The antibody Fv studied here covered a largely loop-built surface on a flavin reductase from Micromonospora, possibly one domain of the full protein. Arginines lay among exposed hydrophobic side chains there, and a helix bordered the patch. All structures and binding effects described are computed predictions, and none was measured in an experiment.

The target sequence was: MRPRRAIPHVAMRPLWRCRNCGAEWPCQPARLSLLAEYEGNRVSLLVYLGALAIEAEGQLRQLNPDHEVDLYGRFTHWARAR

The starting Fv was: VH: EVKLEESGGGLVQPGGSMKLSCAASGFDFSKYVMDWVRQSPEKGLEWVAEIQIESNNYAIHYAESVKGRFTVSRDDSKSSVYLQMNSLRAEDTGIYYCSGGFFAYWGQGTLVTVSA VL: QVVLTQSPGIMSASPGEKVTITCSASSSLSVHYWFQQKPGTSPKLWIYSESNLVSGVPARFRGSGSGTSYSLTISRMEAEDAATYYCQQIYYIPTTFGGGTKLEIK

Structure prediction before any mutation:
């Protein structure tokens, strides 16, 4: 019997769905993990997420040309400080 | 346009070795997890190996049936992934596909025949 | 490893018939794919994350399911849909494929 491994909540490029839960990335566990990793540095997190949103838009458009999503909002809205 | 092109297949005797190559274009190769998948009439589609990207330290996983005999590697500067196959067996016979982006993209496949 | 059992292994359908292909998993899954393969070609990702159609896949295709039970449905069979369909789980390592369902046009 082989051991099972917990798969982290990471994005599957180019689909940008979570490898663990299948939800649109960033999923809730990934969001919590990123907030913890960037504690005290929200600006760096937002710059990082913005860069990822640009990458994801290109990849999703190449895979699904009719794809229409607010990826910038999806990637960043939950990370904005009040 | 995404392209994956496998090469290096052919006829080989049991116990022999062979190296497959897969050249990629049309996407940022260094961002994509790459896999090898093989297909035979008897076993259907069978995953062989995965190689992760730099941010995951190029972590590698193998199917149990090939561990210790096969080695996957990648060269991001050449947008290429490789499969070194040693100690080949008849059951390794099949079409070998290079696949990228968690199976979103596939090459055309290269035939490997292991026969005495 | 997780075993995926597809049913039926082979089936025929007339144009316009509804087609349902099933994939049963030995363990509960969160991430599941369907592929279409025609003779002489490589598999093509057809449905990802259970129900999302890849761009260019006709709207008559539908993916559904969760846990251990998944299905691919074609609302009205077309001749171009004749192919072999494979399910895949990528939640567990090693990732595994079903045995395939060969769909033929009558």
């Amino acid at each position: 019997m082989r051991p099972r491994r917990a798969i982290p909540h990471v994005a599957m490029r180019p689909l940008w769905r979570c490898r663990n839960c299948g939800a649109e990335w960033p999923c809730q566990p990934a969001r919590l993990s990123l907030l913890a990793e960037y504690e005290g540095n929200r600006v760096s997190l937002l710059v990082y997420l913005g860069a990822l949103a640009i990458e994801a838009e290109g990849q999703l458009r190449q895979l699904n040309p009719d794809h229409e999503v607010d990826l910038y909002g999806r990637f960043t809205h939950w990370a904005r400080a009040r | 346009e995404v392209k994956l092109e496998e090469s290096g297949g052919g006829l080989v005797q049991p116990g022999g070795s062979m190296k497959l190559s897969c050249a990629a274009s049309g996407f940022d190769f260094s961002k994509y997890v790459m896999d090898w998948v093989r297909q035979s009439p008897e076993k259907g589609l069978e995953w062989v190996a995965e190689i992760q990207i730099e941010s995951n330290n190029y972590a590698i996983h193998y199917a149990e049936s090939v561990k210790g005999r096969f080695t996957v590697s990648r060269d991001d500067s050449k947008s290429s992934v490789y499969l070194q196959m040693n100690s080949l067996r008849a059951e390794d016979t099949g079409i070998y596909y290079c696949s990228g982006g968690f199976f979103a993209y596939w090459g055309q496949g290269t035939l490997v025949t292991v026969s005495a | 490893q997780v075993v995926l059992t597809q049913s039926p292994g082979i089936m025929s359908a007339s144009p316009g018939e509804k087609v349902t292909i099933t994939c049963s998993a030995s363990s509960s899954l969160s991430v599941h794919y369907w592929f279409q393969q025609k003779p002489g070609t490589s598999p093509k990702l057809w449905i990802y994350s259970e129900s999302n159609l890849v761009s260019g896949v006709p709207a008559r295709f539908r993916g559904s399911g969760s846990g251990t039970s998944y299905s691919l449905t074609i609302s009205r069979m077309e001749a171009e849909d004749a192919a072999t369909y494979y399910c895949q789980q990528i939640y567990y390592i090693p990732t595994t494929f079903g045995g395939g369902t060969k769909l033929e046009i009558k």

Numbering runs sequentially along each chain. Antibody residues are marked heavy or light, and unmarked numbered residues belong to the target. At the start, heavy CDR-H3 lay against Met12, Pro14, Arg19 and Leu63, while the light chain met Leu15, Arg17, the Arg19 to Cys21 stretch and Asn64. Each variant was compared with the reference, the best design up to that point, which was initially the starting Fv.

Heavy Phe102Ser/light Val31Ala was predicted to destabilize the complex greatly. Heavy Phe102 in CDR-H3 had packed against Met12 and Arg19, while light Val31 in CDR-L1 only brushed the target. Both changes removed hydrophobic bulk, and losing the ring was a plausible cause, but the variant could not be placed reliably on the target.

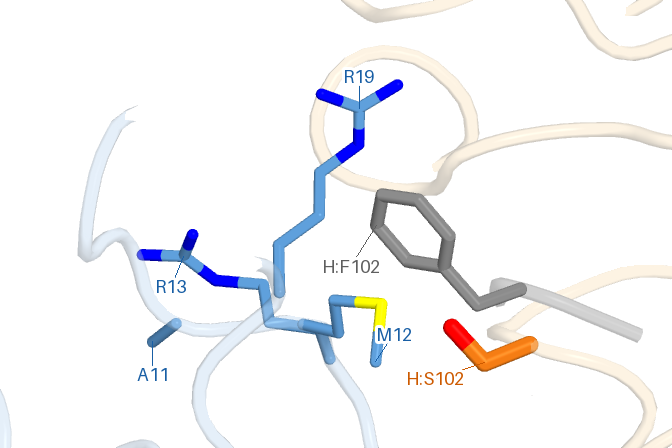
Heavy Phe102Ser near Met12 and Arg19, with the old side chain in gray, the new one in orange and target residues in blue. Dashes in these pictures mark polar contacts in a single prediction; some don't hold up in repeat predictions, and the text doesn't count them.

With heavy Tyr32Glu/heavy Glu50Asp, predicted affinity decreased sharply, and the binding geometry became uncertain. Heavy Tyr32 in CDR-H1 had rested on Pro14 and Gln59, and glutamate is a poor substitute for an aromatic face against proline. The aspartate shortened an acid in CDR-H2 that had only just reached Arg19.

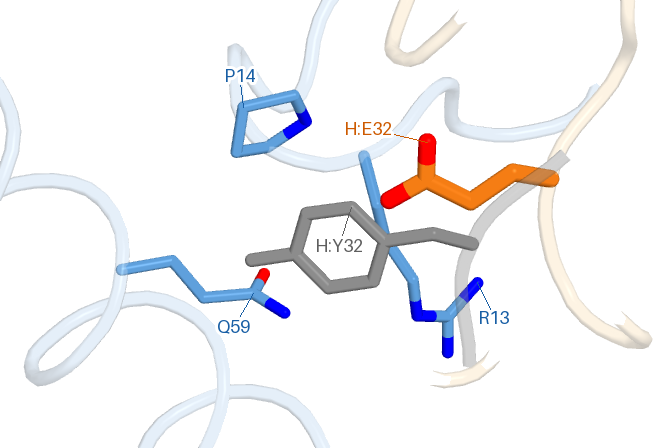
Heavy Tyr32Glu with Arg13, Pro14 and Gln59.

Heavy Gly101Val/light Tyr92Val was predicted to be strongly deleterious. Heavy Gly101 had grazed Arg13 and Pro14, and light Tyr92 had grazed Arg2 and Arg4. Such faint contacts did not explain the result, and no dependable model emerged. A branched side chain in place of glycine may have distorted CDR-H3.

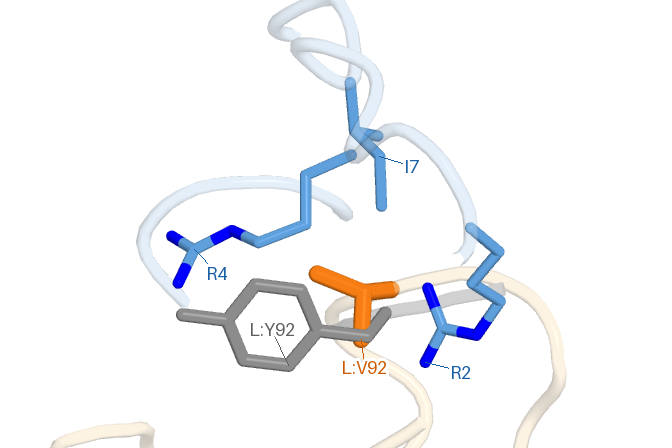
Light Tyr92Val laid onto the earlier design's pose, with Arg2, Arg4 and Ile7.

The variant heavy Glu50Trp/light Asn52Tyr was predicted to bind far worse. It put large aromatics where small polar groups had lain at the edge of Arg19 and Arg17, respectively. Crowding or the loss of a negative charge near arginine could have been responsible, though the new arrangement was too uncertain to tell.

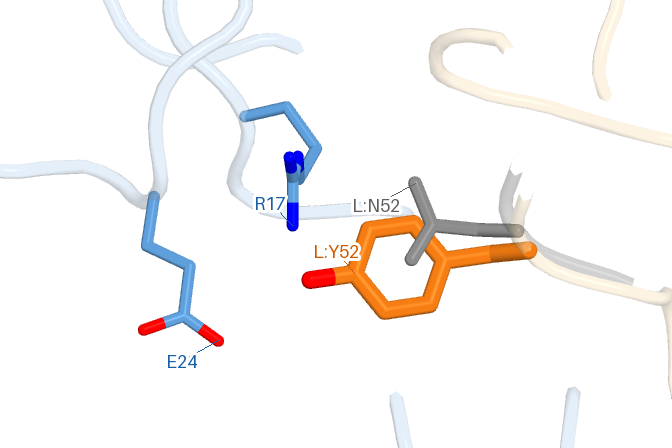
Light Asn52Tyr overlaid on the earlier design's pose, near Arg17 and Glu24.

Predicted affinity also decreased steeply for heavy Gly101Ser/light Tyr91Leu, which had no well-defined binding mode. Light Tyr91 in CDR-L3 had packed against Asn20, and leucine lacks both its flat ring and its hydroxyl. Alternatively, heavy position 101 may have tolerated not even a small side chain.

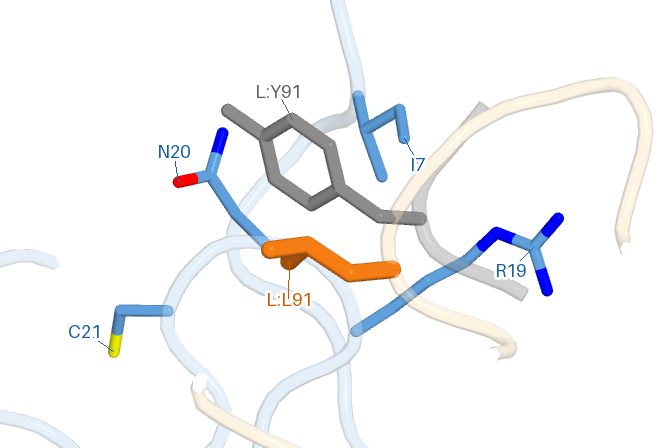
Light Tyr91Leu with Arg19, Asn20 and Cys21.

Light Tyr91Gly/light Ile93Tyr was predicted to be deleterious. It removed the ring that met Asn20 and added one two positions along CDR-L3, where isoleucine had skimmed Arg2 and Arg19. The new contacts could not be established, but the relocated tyrosine apparently did not make up for the original.

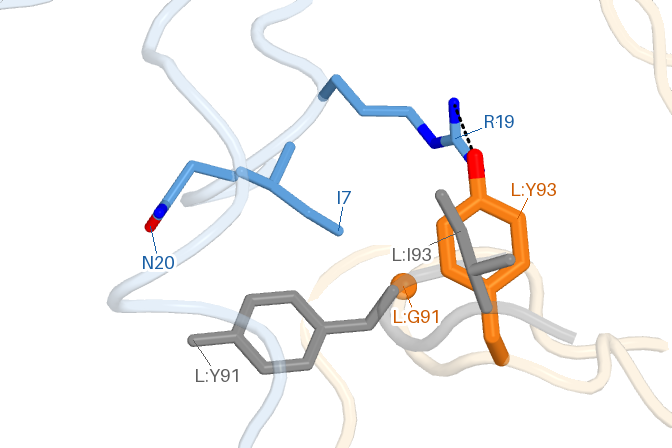
Light Tyr91Gly and light Ile93Tyr with Ile7, Arg19 and Asn20.

Heavy Phe102Met/light Ile90Asn was predicted to be neutral, and the reference stayed unchanged. The methionine kept the packing on Met12 but gave up that on Arg19. The asparagine in CDR-L3 lost the isoleucine's contact with Met12 yet preserved the backbone hydrogen bond to Arg19. The Fv shifted, losing packing on Gln59 and Leu63, while light Val31 reached Arg17 and light Ser30 traded packing on Cys21 for a hydrogen bond to its backbone. A flexible hydrophobic side chain thus seemed acceptable at heavy 102, at least in this pairing.

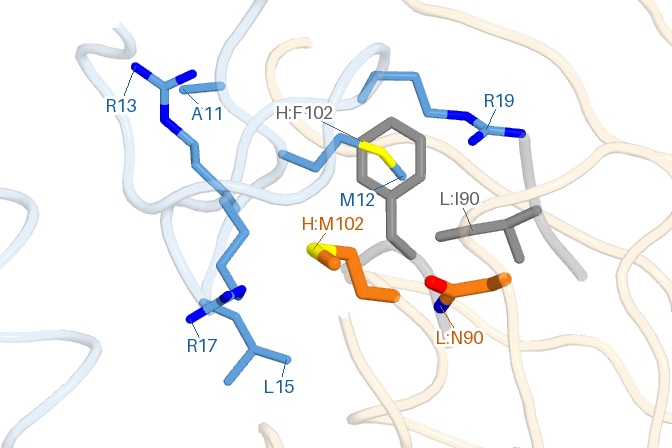
Heavy Phe102Met and light Ile90Asn with Met12, Leu15, Arg17 and Arg19.

For heavy Phe102Trp/heavy Tyr105Trp, the prediction was much worse binding, without a trustworthy geometry. The original CDR-H3 rings had covered Met12 and Arg19 on one side and Pro14 and Leu63 on the other. Both replacements remained aromatic, which suggested that at least one was too large or wrongly shaped.

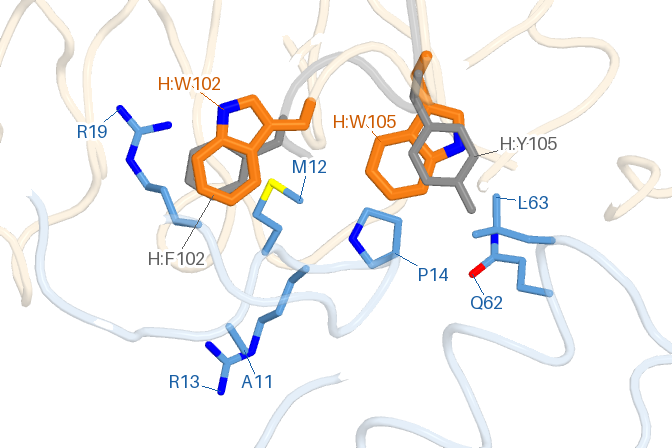
Heavy Phe102Trp and heavy Tyr105Trp with Met12, Pro14, Arg19 and Leu63.

Heavy Gly26Val/light Val31Ala was predicted to destabilize the complex severely. Heavy Gly26 in CDR-H1 had made a backbone hydrogen bond to Gln62, and valine might have disfavored the necessary loop shape. However, trimming light Val31, beside Met12 and Cys18 to Gly22, had now featured in two poorly defined complexes and could itself have been costly.

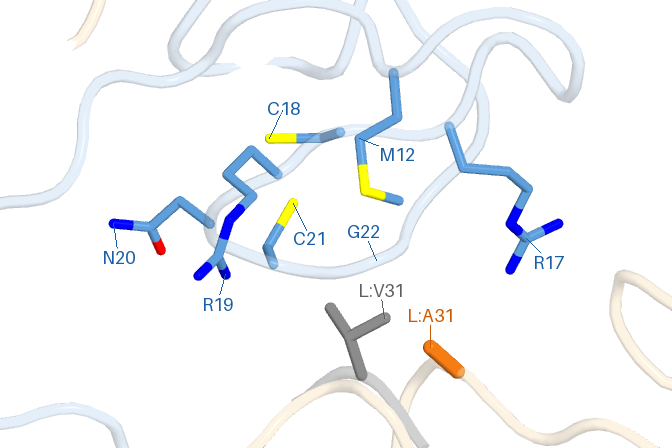
Light Val31Ala with Met12 and the stretch from Arg17 to Gly22.

Predicted affinity decreased with heavy Lys31Arg/light Tyr92Asp. Heavy Lys31 had packed on Arg13 and Glu55, whereas the arginine kept only Arg13 and brought like charges close together. The aspartate formed a salt bridge with Arg4, but the Fv moved and lost packing on Gln59, Leu63 and Cys21. The repulsion and lost packing seemed to outweigh the new ion pair and an added contact with Gly22.

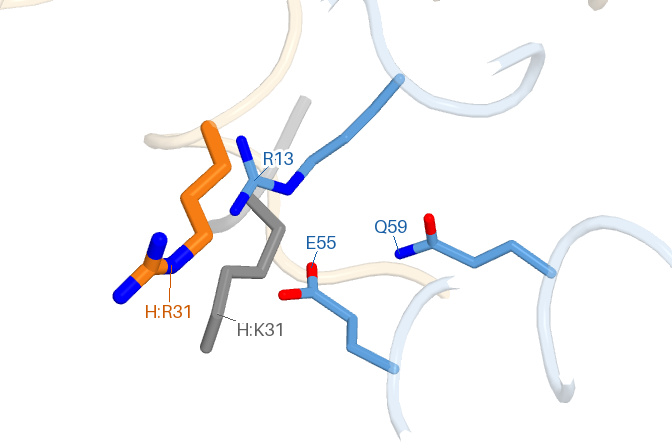
Heavy Lys31Arg with Arg13, Glu55 and Gln59.

Light Val31Asn/light Tyr48Lys was predicted to be highly deleterious. The framework residue light Tyr48 had lain against Leu15 and Arg17, so lysine offered less surface to the leucine and a like charge to the arginine. The asparagine made a marginal hydrophobic contact polar. Neither effect could be confirmed, because the Fv's placement was unreliable.

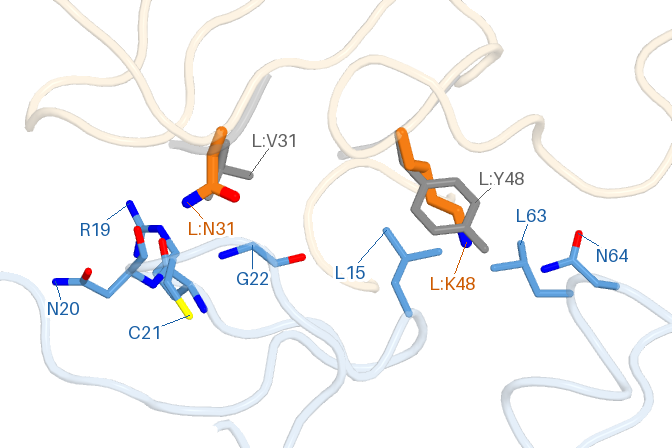
Light Val31Asn and light Tyr48Lys laid onto the earlier design's pose, with Leu15, Cys21, Leu63 and Asn64.

Heavy Val33Trp/light Ser55Gly was predicted to stabilize the complex and became the reference. Heavy Val33 in CDR-H1 had made no consistent target contact, while the longer tryptophan just reached Arg19. In CDR-L2, light Ser55 had packed on Asn64, and the glycine instead formed a hydrogen bond with Leu63, main chain to main chain. An indole can lie along an arginine, and glycine can ease a close backbone approach, so either change could have helped.

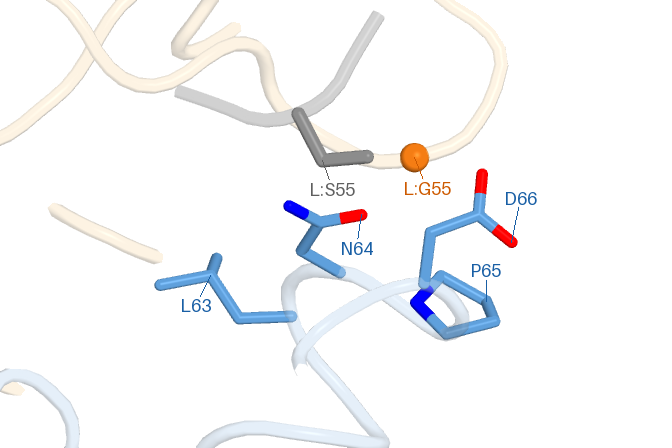
Light Ser55Gly with Leu63, Asn64 and Pro65.

Heavy Phe102Arg/light Ile90Arg was predicted to bind far worse than this new reference, and its position on the target was unresolved. Both original side chains had packed on Met12, and both residues had contacted Arg19. Two positive charges would probably have been poorly accommodated between a methionine and another arginine.

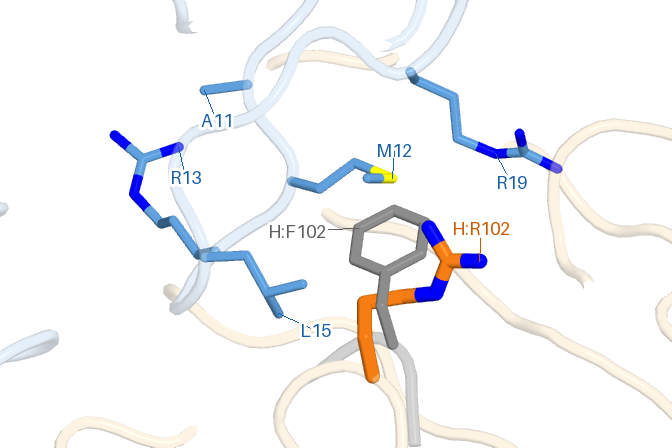
Heavy Phe102Arg superimposed on the earlier design's pose, with Met12, Arg13 and Arg19.

The combination heavy Ala104Val/light Gly55Ser was predicted to destabilize the complex. The valine extended the CDR-H3 contact from Pro14 to Leu15, and the restored serine kept the backbone hydrogen bond with Leu63, so that bond did not require glycine. Elsewhere, heavy Tyr32 switched from packing on Gln59 to hydrogen bonding with it, heavy Gly26 lost its bond to Gln62, and heavy Lys31 left Glu55. The contacts at the changed positions did not account for the decline.

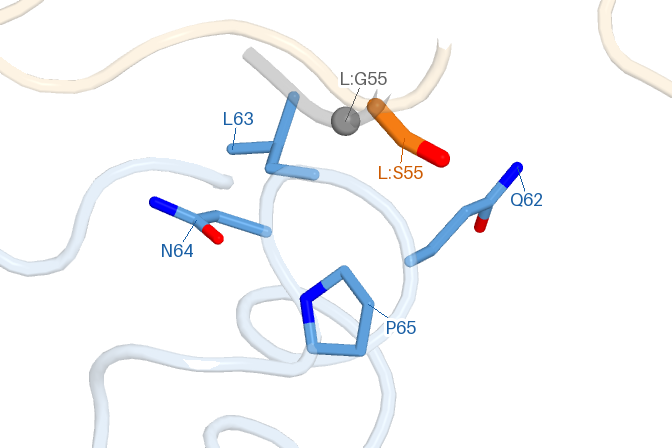
Light Gly55Ser with Gln62, Leu63, Asn64 and Pro65.

Heavy Ala104Val/light Asn52Lys was predicted to be beneficial, and both changes entered the reference. The valine again covered Pro14 and Leu15, a suitable hydrophobic setting for its extra methyl groups. The lysine made slight contact with His67, where the asparagine had held no lasting contact, and light Val54 gained packing on Leu63. The heavy chain contacts changed just as in the preceding variant, so the opposite outcomes pointed to CDR-L2: keeping light Gly55, adding light Lys52, or both.

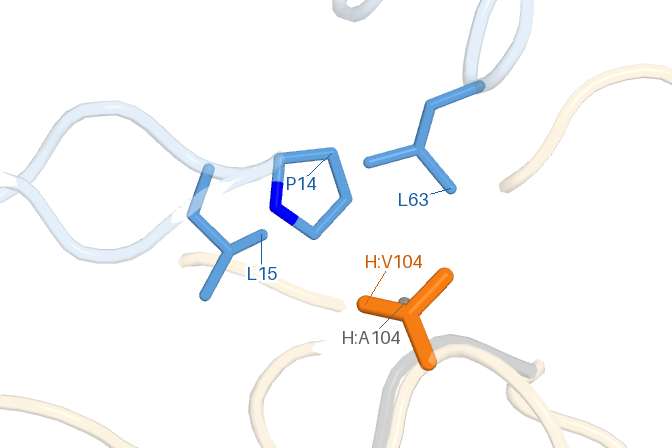
Heavy Ala104Val with Pro14, Leu15 and Leu63.

With light Tyr48Gln/light Ile93Met, predicted affinity decreased markedly, and no reliable complex was obtained. Light Tyr48 by then lay against Leu15, Leu63 and Asn64, while light Ile93 only brushed Met1, Ile7 and Arg19. Since glutamine is uncharged, the poor outcomes with both replacements of light Tyr48 were more simply explained by loss of the ring than by charge.

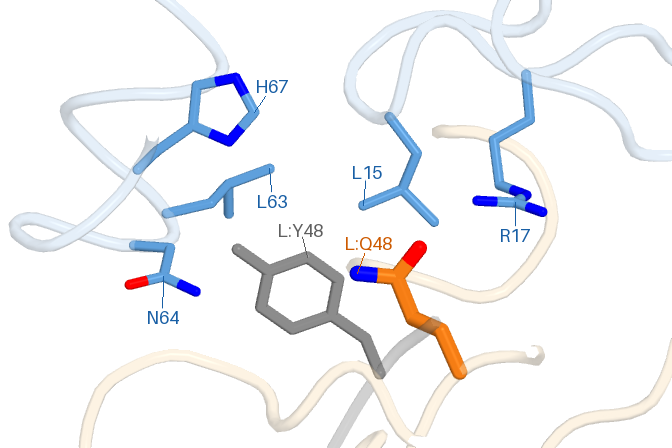
Light Tyr48Gln with Leu15, Arg17, Leu63 and Asn64.

Heavy Asn56Gln/light Ile93Glu was predicted to bind better and was adopted as the reference. In place of the isoleucine's faint contacts, the glutamate formed salt bridges with Arg2 and Arg19, packed on Arg2 and Ile7, and made a main-chain hydrogen bond with the Arg2 backbone. The glutamine in CDR-H2 merely grazed Val10, as the asparagine had, and light Val54 lost its packing on Leu63. An acid between two arginines was the likelier source of the gain, although it was not tested alone.

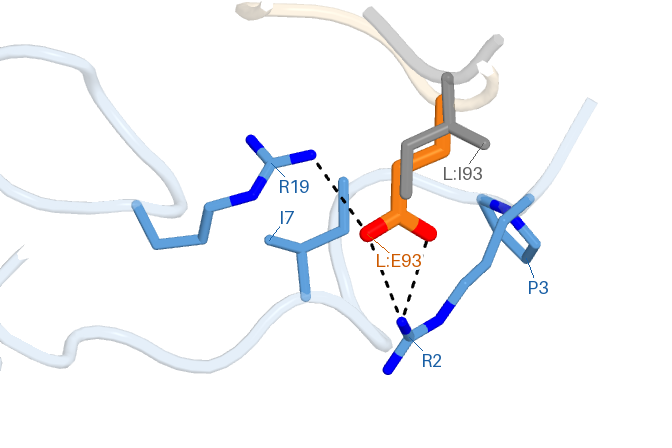
Light Ile93Glu with Arg2, Ile7 and Arg19.

Heavy Phe102Ser/light Val31Ala, repeated in this background, was again predicted to be strongly deleterious. This time the contacts could be read. The serine still met Met12 but no longer Arg19, and the alanine retained only a slight contact with Arg17. Light Ile90 left Met12, light Tyr91 lost a backbone hydrogen bond to Arg19, and light Glu93 stopped packing on Arg2. Gains, including heavy Trp33 on Met12 and a salt bridge from heavy Glu50 to Arg19, did not compensate. The larger side chains may therefore have supported CDR-L3 as well as touching the target.

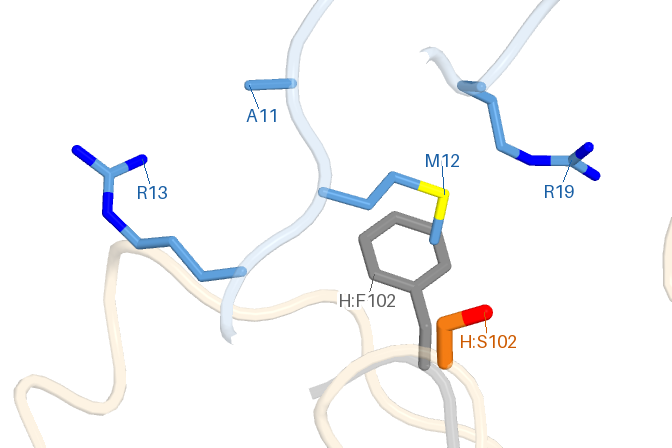
Heavy Phe102Ser with Ala11, Met12, Arg13 and Arg19.

The best design overall carried heavy Val33Trp/Asn56Gln/Ala104Val and light Asn52Lys/Ser55Gly/Ile93Glu. It was predicted to bind far better than the starting Fv, with a confidently modelled interface.

Its sequence was: VH: EVKLEESGGGLVQPGGSMKLSCAASGFDFSKYWMDWVRQSPEKGLEWVAEIQIESQNYAIHYAESVKGRFTVSRDDSKSSVYLQMNSLRAEDTGIYYCSGGFFVYWGQGTLVTVSA VL: QVVLTQSPGIMSASPGEKVTITCSASSSLSVHYWFQQKPGTSPKLWIYSESKLVGGVPARFRGSGSGTSYSLTISRMEAEDAATYYCQQIYYEPTTFGGGTKLEIK

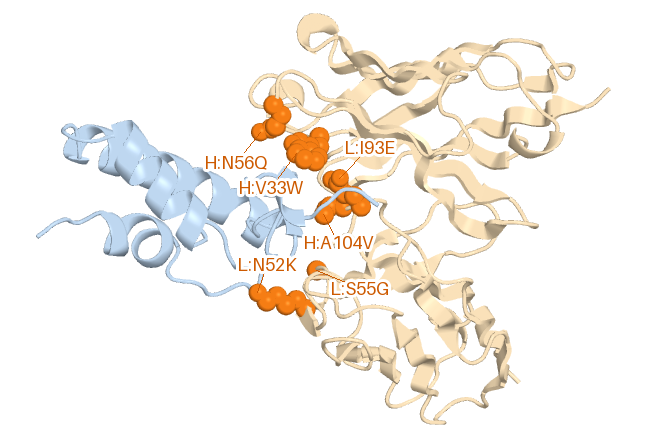
The whole final complex, with the target in pale blue, the Fv in pale orange and side chains that differ from the start as orange spheres.

Although every change was tested with a partner, the predictions favored a consistent pattern. The hydrophobic center of Met12, Pro14 and Leu15 was best covered by well-fitted nonpolar or aromatic side chains: heavy Tyr32, Phe102, Val104 and Tyr105, and light Tyr33, Tyr48 and Ile90. The target's arginines suited acids and flat rings, with light Glu93 bridging Arg2 and Arg19, light Glu50 pairing with Arg17, heavy Trp33 lying on Arg19, and light Tyr91 and Tyr92 on Arg4. Backbone hydrogen bonds tied CDR-L3 to Arg2, Arg4 and Arg19, and CDR-L2 to Leu63 and Asn64, where glycine at light 55 appeared preferable.

The predictions disfavored variants that introduced arginine beside the target's arginines, enlarged both CDR-H3 rings, replaced heavy Gly26, heavy Gly101 or light Val31, or removed the tyrosines at heavy 32, light 48 and light 91. They favored keeping the central packing intact while extending lightly engaged positions toward nearby partners of matching shape or opposite charge.